A surface that mixes exposed aromatic rings with charged side chains and open stretches of backbone poses a chemical problem: a binder has to cover the greasy parts without leaving the polar ones short of partners. The site here, on pyridoxamine 5'-phosphate oxidase from Actinomycetes, was such a surface, and the binder was a helical miniprotein of 69 residues.

Target sequence: MRAGGELMVSGSESAGDFVDENRRRLSREESVALLSRPLVGVFSSLSEAGWIHSVPVHFLYVDDEIRVLVGADAVKTRNVARTGQATLCVEVTEGPVRSFVSVSGSVAVRRPPLMEDLVALDQRYSRTDFASGWDDAAFAAAAMLSLRPQRWIA

Starting binder: SEALDAIVDFGLYFIKNPGEDYRAEFRRVLALMTENQQHIARAFMKMADAKPEKVTENDVLYIILLLSD

Predicted starting complex, target first:
Amino acid sequence: MRAGGELMVSGSESAGDFVDENRRRLSREESVALLSRPLVGVFSSLSEAGWIHSVPVHFLYVDDEIRVLVGADAVKTRNVARTGQATLCVEVTEGPVRSFVSVSGSVAVRRPPLMEDLVALDQRYSRTDFASGWDDAAFAAAAMLSLRPQRWIA
Amino acid sequence: SEALDAIVDFGLYFIKNPGEDYRAEFRRVLALMTENQQHIARAFMKMADAKPEKVTENDVLYIILLLSD
């Protein structure tokens, strides 16, 4: 138990555990808005050995799905191809306030990725026209993971 | 893996040496990548060679994230 006055714990809402008093729980609407910001997410998948594989990713949120551009032979790609499931967690700190959303669901592996999704990622993350360098070999070497949200924690 | 370590080292090199020519180090890292990783990395290099003054730390972060397992 942290030492401190009642002011450190008052006014917080939580899912039953101790929470940081500066953590703000998000409504579904606010959670969707968070996914529309150019934030880094942690993408988690179940490895063959039973460990949780977690890596940072850039992503799109369009048509009620999360899309992640990946290498076709990456560990996260093989894990998702085997299990059909993944979780994306996004956290943000704005001044003293911390918020997060964790989204789990079914994942489809789509090959090759679409040029418009590459362009959208460049725009979302303010990248210098990275999509313009892609040729057929690069497209064949990549995939898009499309996660359809089924469970939300915020 | 040796390729993942090299990709991370490349990102650290870029951060520590802003404005330096990163292309020689990137070519060294290519030799440690799988064939599929090399195709994606060469697409990045094609953009970087065409618009070298526009390549940012954010572009380098993107390629690191994309090539990560």

All structures were predicted, and every verdict on binding was computed from their interfaces rather than measured.

In the starting model, the binder's third helix lay against target Phe130, Trp134 and Ala141. Its fourth helix ran from the target loop around Thr128 to target Pro56 and Leu69, and its tail met target Val75 and Lys76. Each step made substitutions in the best binder so far, called the reference.

The first step combined Ile40Asp and Asp69Glu. Binder Ile40, in the third helix, had rested on target Trp134, Ala141 and Ala142, while the terminal Asp69 hydrogen-bonded to the backbone of target Val75 and Lys76. Given this pair, predicted binding dropped sharply, and both were discarded. The variant could not be placed on the target with confidence, so its contacts were unknown. Burying a carboxylate in a nonpolar patch is costly, which made position 40 the likelier culprit.

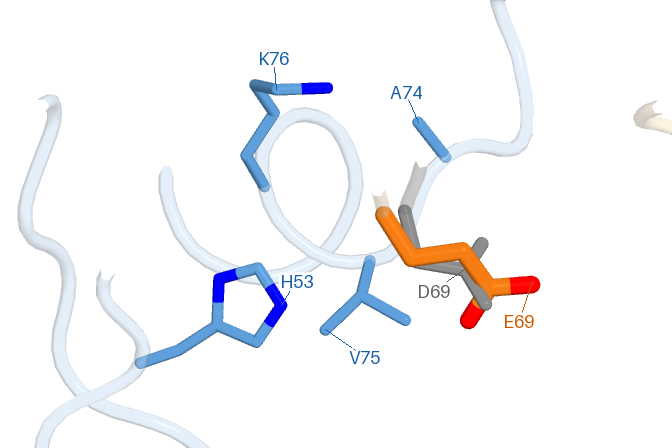
Asp69Glu is shown near target His53, Val75 and Lys76, with the old side chain gray, the new one orange and target residues blue. These views use one predicted model apiece and draw its polar contacts as dashes; only those that persist from model to model count as bonds in the text.

Next, Ile40Val shortened the same isoleucine, and Lys46Asp reversed the charge of a third-helix residue that touched target Gly133. This variant was predicted to bind less tightly than the reference and was set aside. The valine still reached target Trp134 but lost both alanines, and the aspartate found no lasting partner. Thinner packing along the helix probably explained the decline, though either substitution could have caused it.

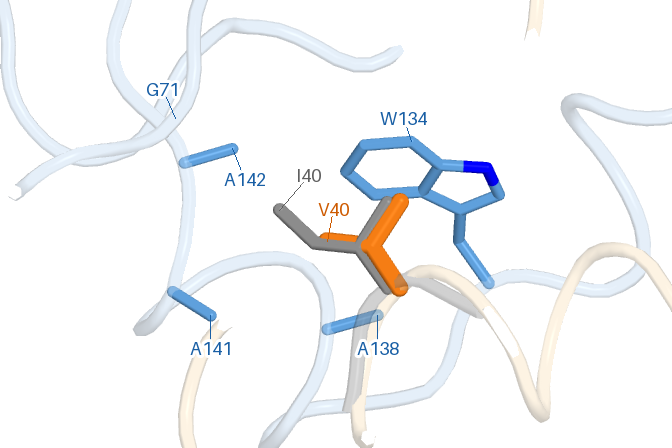
Ile40Val is shown with target Trp134, Ala138, Ala141 and Ala142.

The third step paired Lys54Ile with Leu65Tyr. Binder Lys54, in a loop, had bonded through its backbone to target Thr128, and Leu65, in the fourth helix, lay over target Pro56, Val57 and His58. Under this variant, the modelled interaction was essentially unaffected, so the reference stood. The loop bond disappeared, while the tyrosine kept the leucine's partners and added the target's Val40. There seemed to be room for a ring, although a gain and a loss might have cancelled.

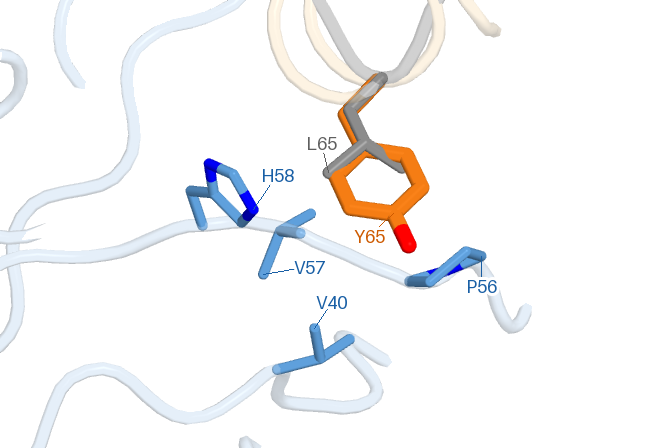
Leu65Tyr is shown with target Val40, Pro56, Val57 and His58.

Tyr62Gly then removed a fourth-helix side chain that had pressed against target Leu69, Arg127 and Phe130. Predicted binding improved, and this variant became the reference. The glycine only grazed the target, but binder Asn58 gained a hydrogen bond to the backbone of target Ser126, and binder Asp59 settled against target Arg127. The bulky ring had perhaps held its neighbours away from that loop. A residue can touch plenty of surface and still fit poorly.

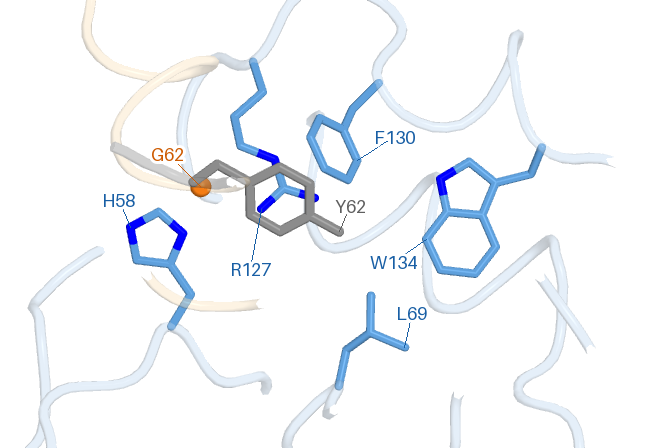
Tyr62Gly is shown with target His58, Leu69, Arg127 and Phe130.

On that background came His39Asp and Asn58Asp. Binder His39 had leaned on target Ala137, and Asn58 had bonded to the backbone of target Tyr125 and Ser126. The variant was computed to be probably indistinguishable from the reference and was not kept. Binder Asp39 still met the alanine, but Asp58, lacking the amide's hydrogen-bond donor, lost the backbone bonds. A new salt bridge from binder Lys46 to target Asp135 may have compensated.

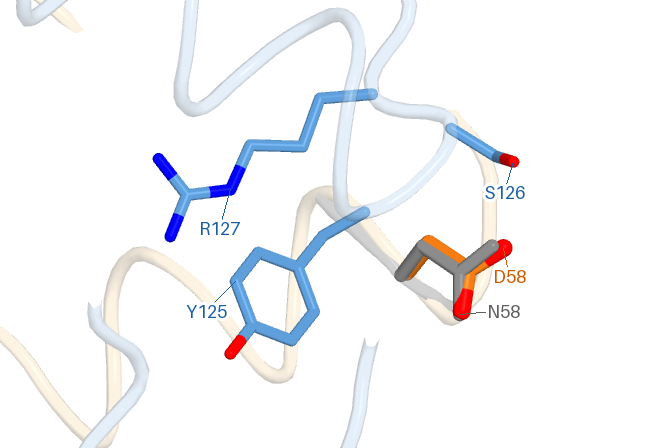
Asn58Asp is shown beside target Tyr125, Ser126 and Arg127.

Phe44Val and Leu65Gln altered two hydrophobic contacts at once, the first with target Phe130 and the second with target Pro56, Val57 and His58. Next to the reference, the variant was expected to bind far worse. The valine fell short of target Phe130, and the glutamine left Pro56, although it hydrogen-bonded to the backbone of target His58 and Leu69. The new polar bonds apparently did not repay the lost nonpolar packing, and the pair was dropped.

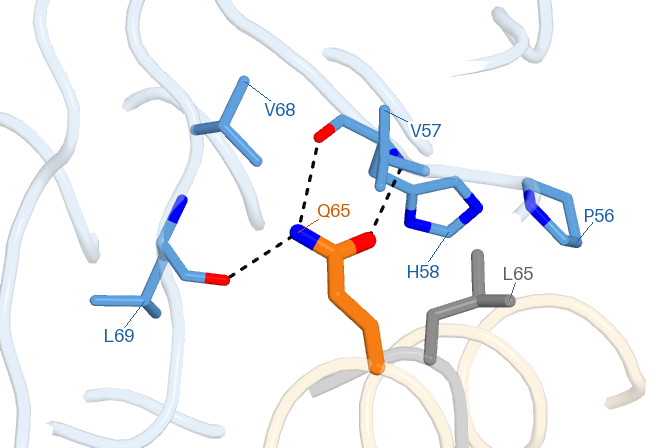
Leu65Gln is shown with target Pro56, Val57, His58 and Leu69.

Leu66Phe enlarged a fourth-helix residue nestled among target Leu69, Val70, Phe130 and Trp134. With this single substitution, predicted binding fell, and the leucine stayed. The ring lost target Phe130 while retaining the other partners. Since both side chains are hydrophobic, shape was the likely issue: a branched leucine seemed to suit this hollow better than a flat, rigid ring.

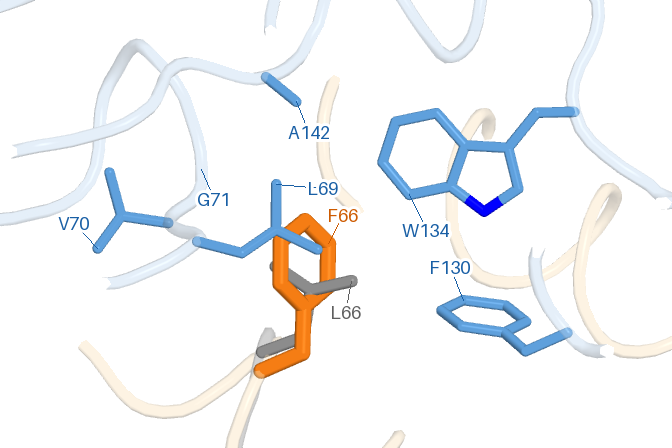
Leu66Phe is shown among target Leu69, Val70, Phe130 and Trp134.

The eighth step joined Asn36Val to Ile64Lys. Binder Asn36, early in the third helix, had touched target Asp73 and Ala141, whereas Ile64 had no consistent contact with the target. This variant was predicted to bind more tightly than the reference, and both substitutions were carried forward. The valine kept the same partners, and the lysine stayed off the interface. Valine may have been cheaper to bury against the alanine, or lysine may have suited an exposed position, but neither was tested alone.

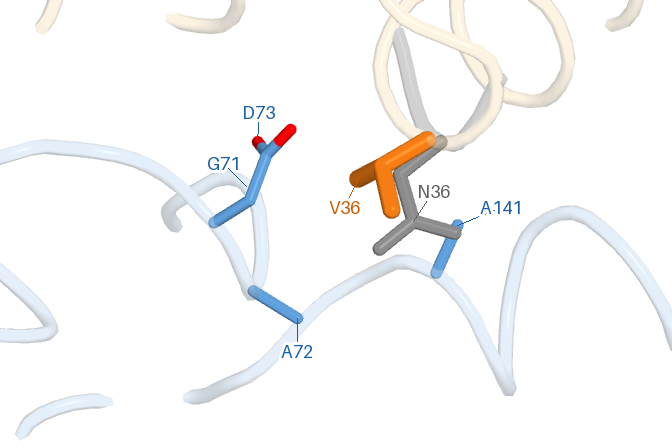
Asn36Val is shown with target Gly71, Ala72, Asp73 and Ala141.

Leu61Ser and Leu65Asn made the fourth helix more polar. Binder Leu61 had only brushed target His58, while Leu65 covered the target patch from Pro56 to His58. In the model, interaction with the target was strongly disfavoured, and the reference remained. The serine brushed the histidine much as before, but the asparagine gave up Pro56. This echoed the glutamine variant and suggested that the proline's nonpolar ring needed covering.

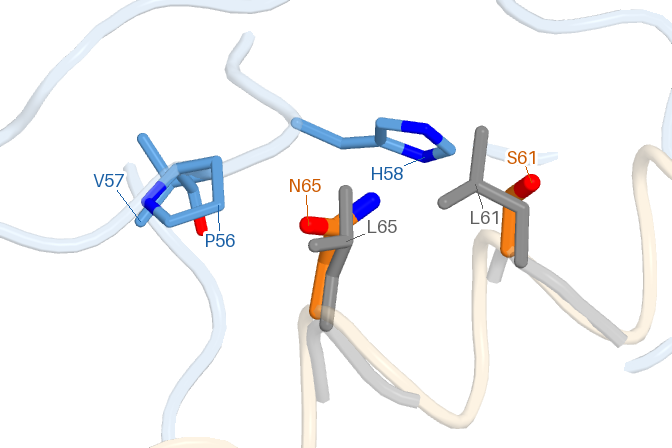
Leu65Asn and Leu61Ser are shown with target Pro56, Val57 and His58.

His39Trp and Leu65Ser followed, replacing a histidine that lay on target Ala137 and Ala141 and the same leucine over target Pro56. Predicted binding was severely impaired, so neither was retained. The tryptophan touched only Ala137, and the serine lost Pro56 despite bonding to the backbone of target His58. Each polar replacement of binder Leu65 had come with another substitution, but the recurring loss of the proline pointed to a shared cause.

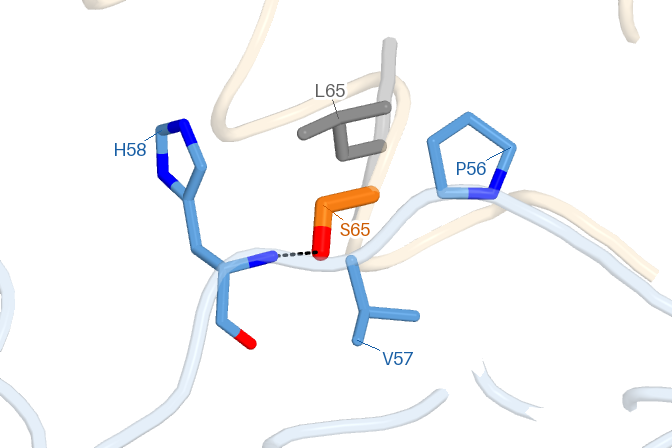
Leu65Ser is shown against target Pro56, Val57 and His58.

The next step revisited Leu61Ser, at the fringe of target His58, together with Ser68Trp in the tail, where the binder's backbone bonded to target Lys76. Compared with the reference, the variant was computed to be probably looser, and it was passed over. The tryptophan preserved that bond and reached target Val55 and Pro56. However, binder Asp69 lost its backbone pairing with target Val75, and binder Asp59 and Ile63 slipped off target Phe130. The large ring may have shifted the binder, or serine may have weakened the helix.

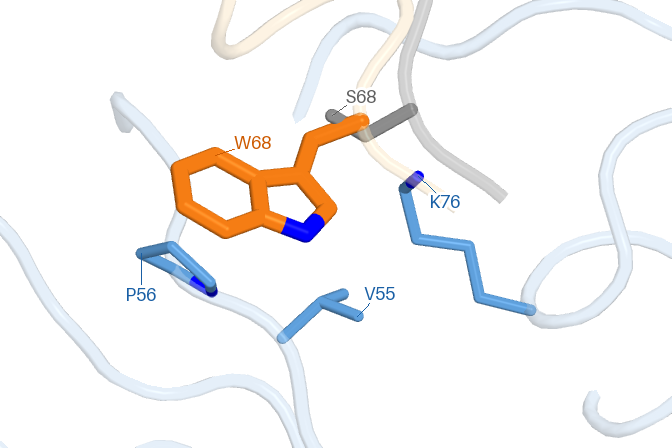
Ser68Trp is shown with target Val55, Pro56 and Lys76.

Asp59Leu and Gly62Phe made the fourth helix more hydrophobic. Binder Asp59 had hydrogen-bonded to both the backbone and side chain of target Thr128, and Gly62 sat lightly by target His58, Arg127 and Phe130. Beside the reference, this variant was predicted to bind much worse and was rejected. No reliable arrangement of the complex emerged. Leucine cannot make the aspartate's bonds, and phenylalanine restored bulk where removing it had helped, so both plausibly contributed.

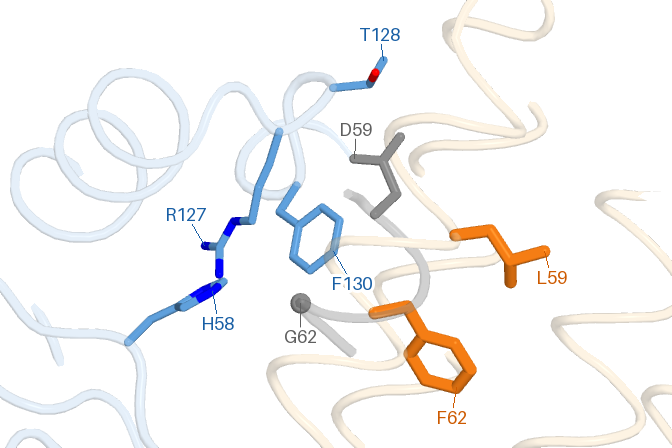
Asp59Leu and Gly62Phe are laid onto the earlier design's pose, near target His58, Arg127, Thr128 and Phe130.

Ile40Leu and Gly62Ser came next. In the reference, binder Ile40 touched only target Ala141, and Gly62 still made just glancing contacts. Given both substitutions, computed binding stayed about level, leaving the reference in place. The leucine spread across target Trp134, Ala138 and Ala141, and the serine hydrogen-bonded to target Arg127. Binder Asp59 and Ile63 lost target Phe130, however, which may have offset those additions.

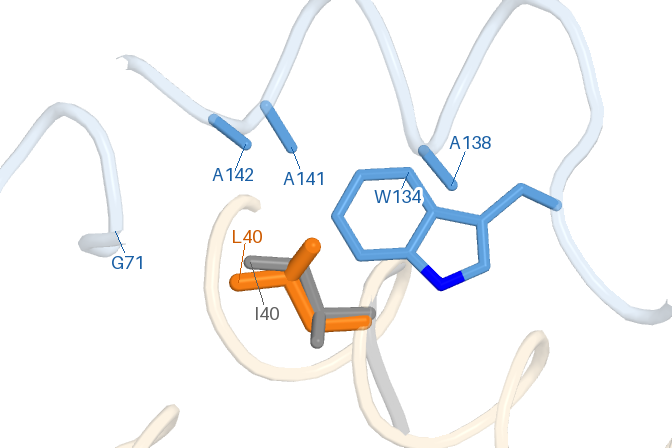
Ile40Leu is shown with target Trp134, Ala138 and Ala141.

Lys54Glu reversed a loop charge beside target Thr128, while Leu61Tyr enlarged the residue that skimmed target His58. This variant was expected to bind about as tightly as the reference and was not adopted. The glutamate maintained the bond to Thr128, understandably for an interaction made through the binder's backbone, and the tyrosine found the target's Val40. Both side chains appeared peripheral enough to vary.

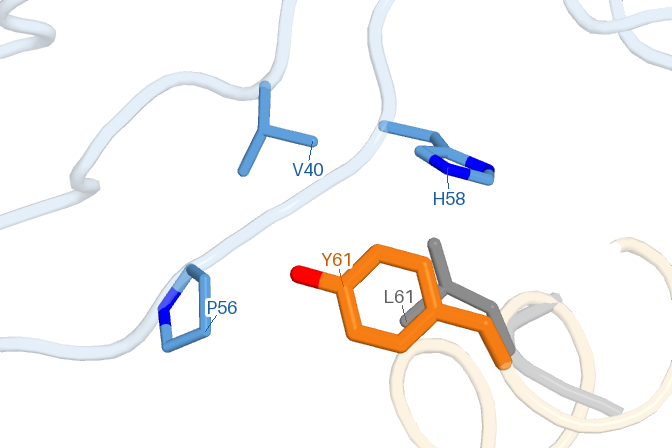
Leu61Tyr is shown with target Val40, Pro56 and His58.

The fifteenth step combined Tyr22His and Phe44Trp. Binder Tyr22, in the second helix, had no stable contact with the target, while Phe44 met target Phe130. Under this variant, the modelled interaction was favoured, and it became the reference. The histidine remained off the interface and the tryptophan stayed on Phe130. Nearby, binder Ala43 gained target Gly133 and binder Met47 gained target Asp129, while binder Asp59 traded Phe130 for Arg127. The broader ring may have seated the helix better, although a contribution from position 22 could not be excluded.

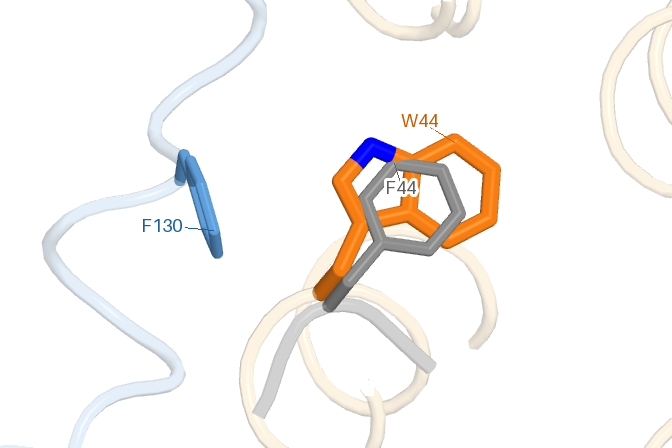
Phe44Trp is shown beside target Phe130.

Leu65Phe, made alone, replaced the leucine lying over target Pro56, Val57 and His58. Predicted binding was practically unchanged, and leucine was retained. Like tyrosine earlier, the phenylalanine covered the whole patch and extended to the target's Val40. Nonpolar cover for the proline seemed to be what counted, with little reward for reaching farther.

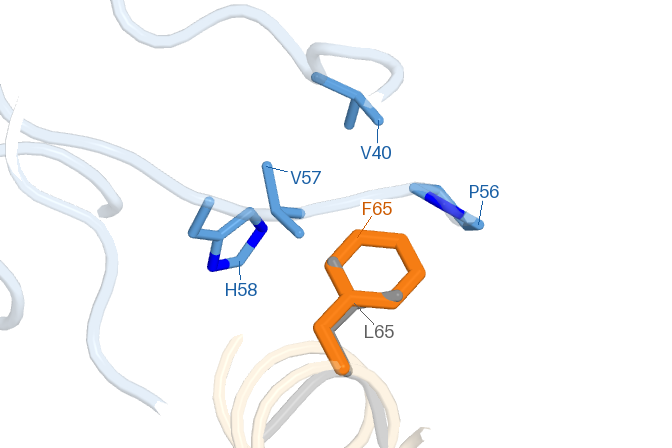
Leu65Phe is shown with target Val40, Pro56, Val57 and His58.

Lys51Arg and Asp69Glu each preserved a charge. Binder Lys51 had touched target Thr128 and formed a salt bridge with target Asp129, and binder Asp69 held the backbone of target Val75 and Lys76. In the prediction, the variant was probably no different from the reference, which stayed. The arginine made no lasting contact, suggesting that the bridge was dispensable, while the glutamate reproduced the aspartate's contacts. That tolerance strengthened the case against Ile40Asp in the first step.

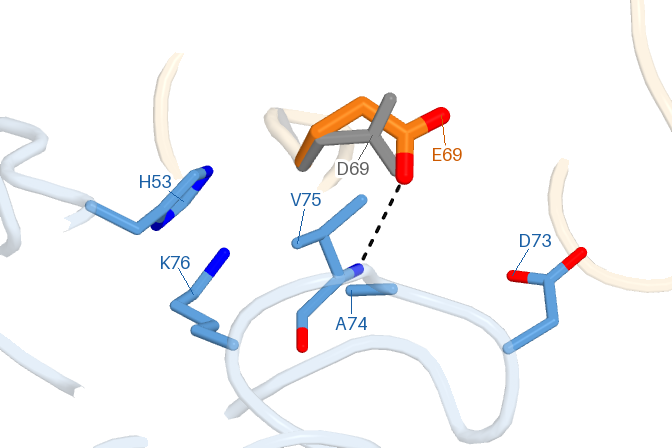
Asp69Glu is shown with target His53, Asp73, Val75 and Lys76.

Ser68Phe placed a ring on the tail residue whose backbone bonded to target Lys76. Next to the reference, the variant was predicted to bind about equally well, and serine was kept. The bond survived and the ring lay on target Val55 and Pro56, but binder Ile63 lost target Phe130. As with tryptophan here, extra contact at the tail coincided with a loss farther along the binder, which perhaps cancelled any benefit.

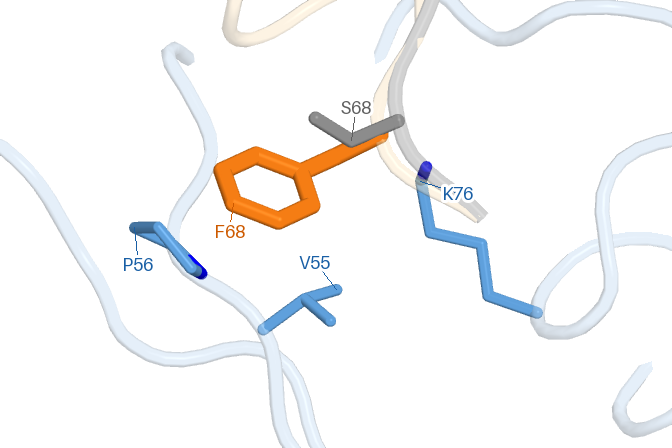
Ser68Phe is shown with target Val55, Pro56 and Lys76.

The best design overall was the reference set at the fifteenth step, carrying Tyr22His, Asn36Val, Phe44Trp, Tyr62Gly and Ile64Lys. It ranked far above the start in predicted binding, and its interface was modelled with confidence.

Final binder: SEALDAIVDFGLYFIKNPGEDHRAEFRRVLALMTEVQQHIARAWMKMADAKPEKVTENDVLGIKLLLSD

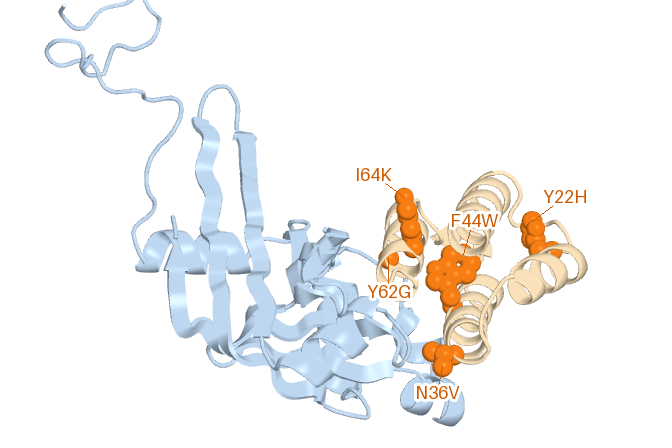
The whole final complex is shown with the target pale blue, the binder pale orange and the side chains that differ from the start as orange spheres.

Taken together, the predictions favoured a binder that laid well-fitted nonpolar side chains along its third and fourth helices. Position 65 called for leucine or an aromatic ring over target Pro56, and position 66 preferred leucine to phenylalanine between target Leu69 and Trp134. Isoleucine or leucine suited position 40, beside target Ala141. Valine at 36 and tryptophan at 44 each belonged to a favoured pair, the tryptophan joining binder Met47 and Ile63 around target Phe130. A small residue at 62, glycine or possibly serine, appeared to let the fourth helix approach the target loop, where binder Asp59 bonded to Thr128. At the tail, either aspartate or glutamate at 69 held the backbone of target Val75 and Lys76.

The models tolerated some variation at binder positions 51, 54 and 58, and gave no net reward for a ring at 68. They disfavoured variants with a small or amide-bearing polar residue at 65, a charged or shortened one at 40, a small one at 44, or a ring at 62, especially alongside the loss of Asp59. Much of that evidence came from paired substitutions, but its trend was to keep the target's nonpolar patches covered and leave its loop uncrowded.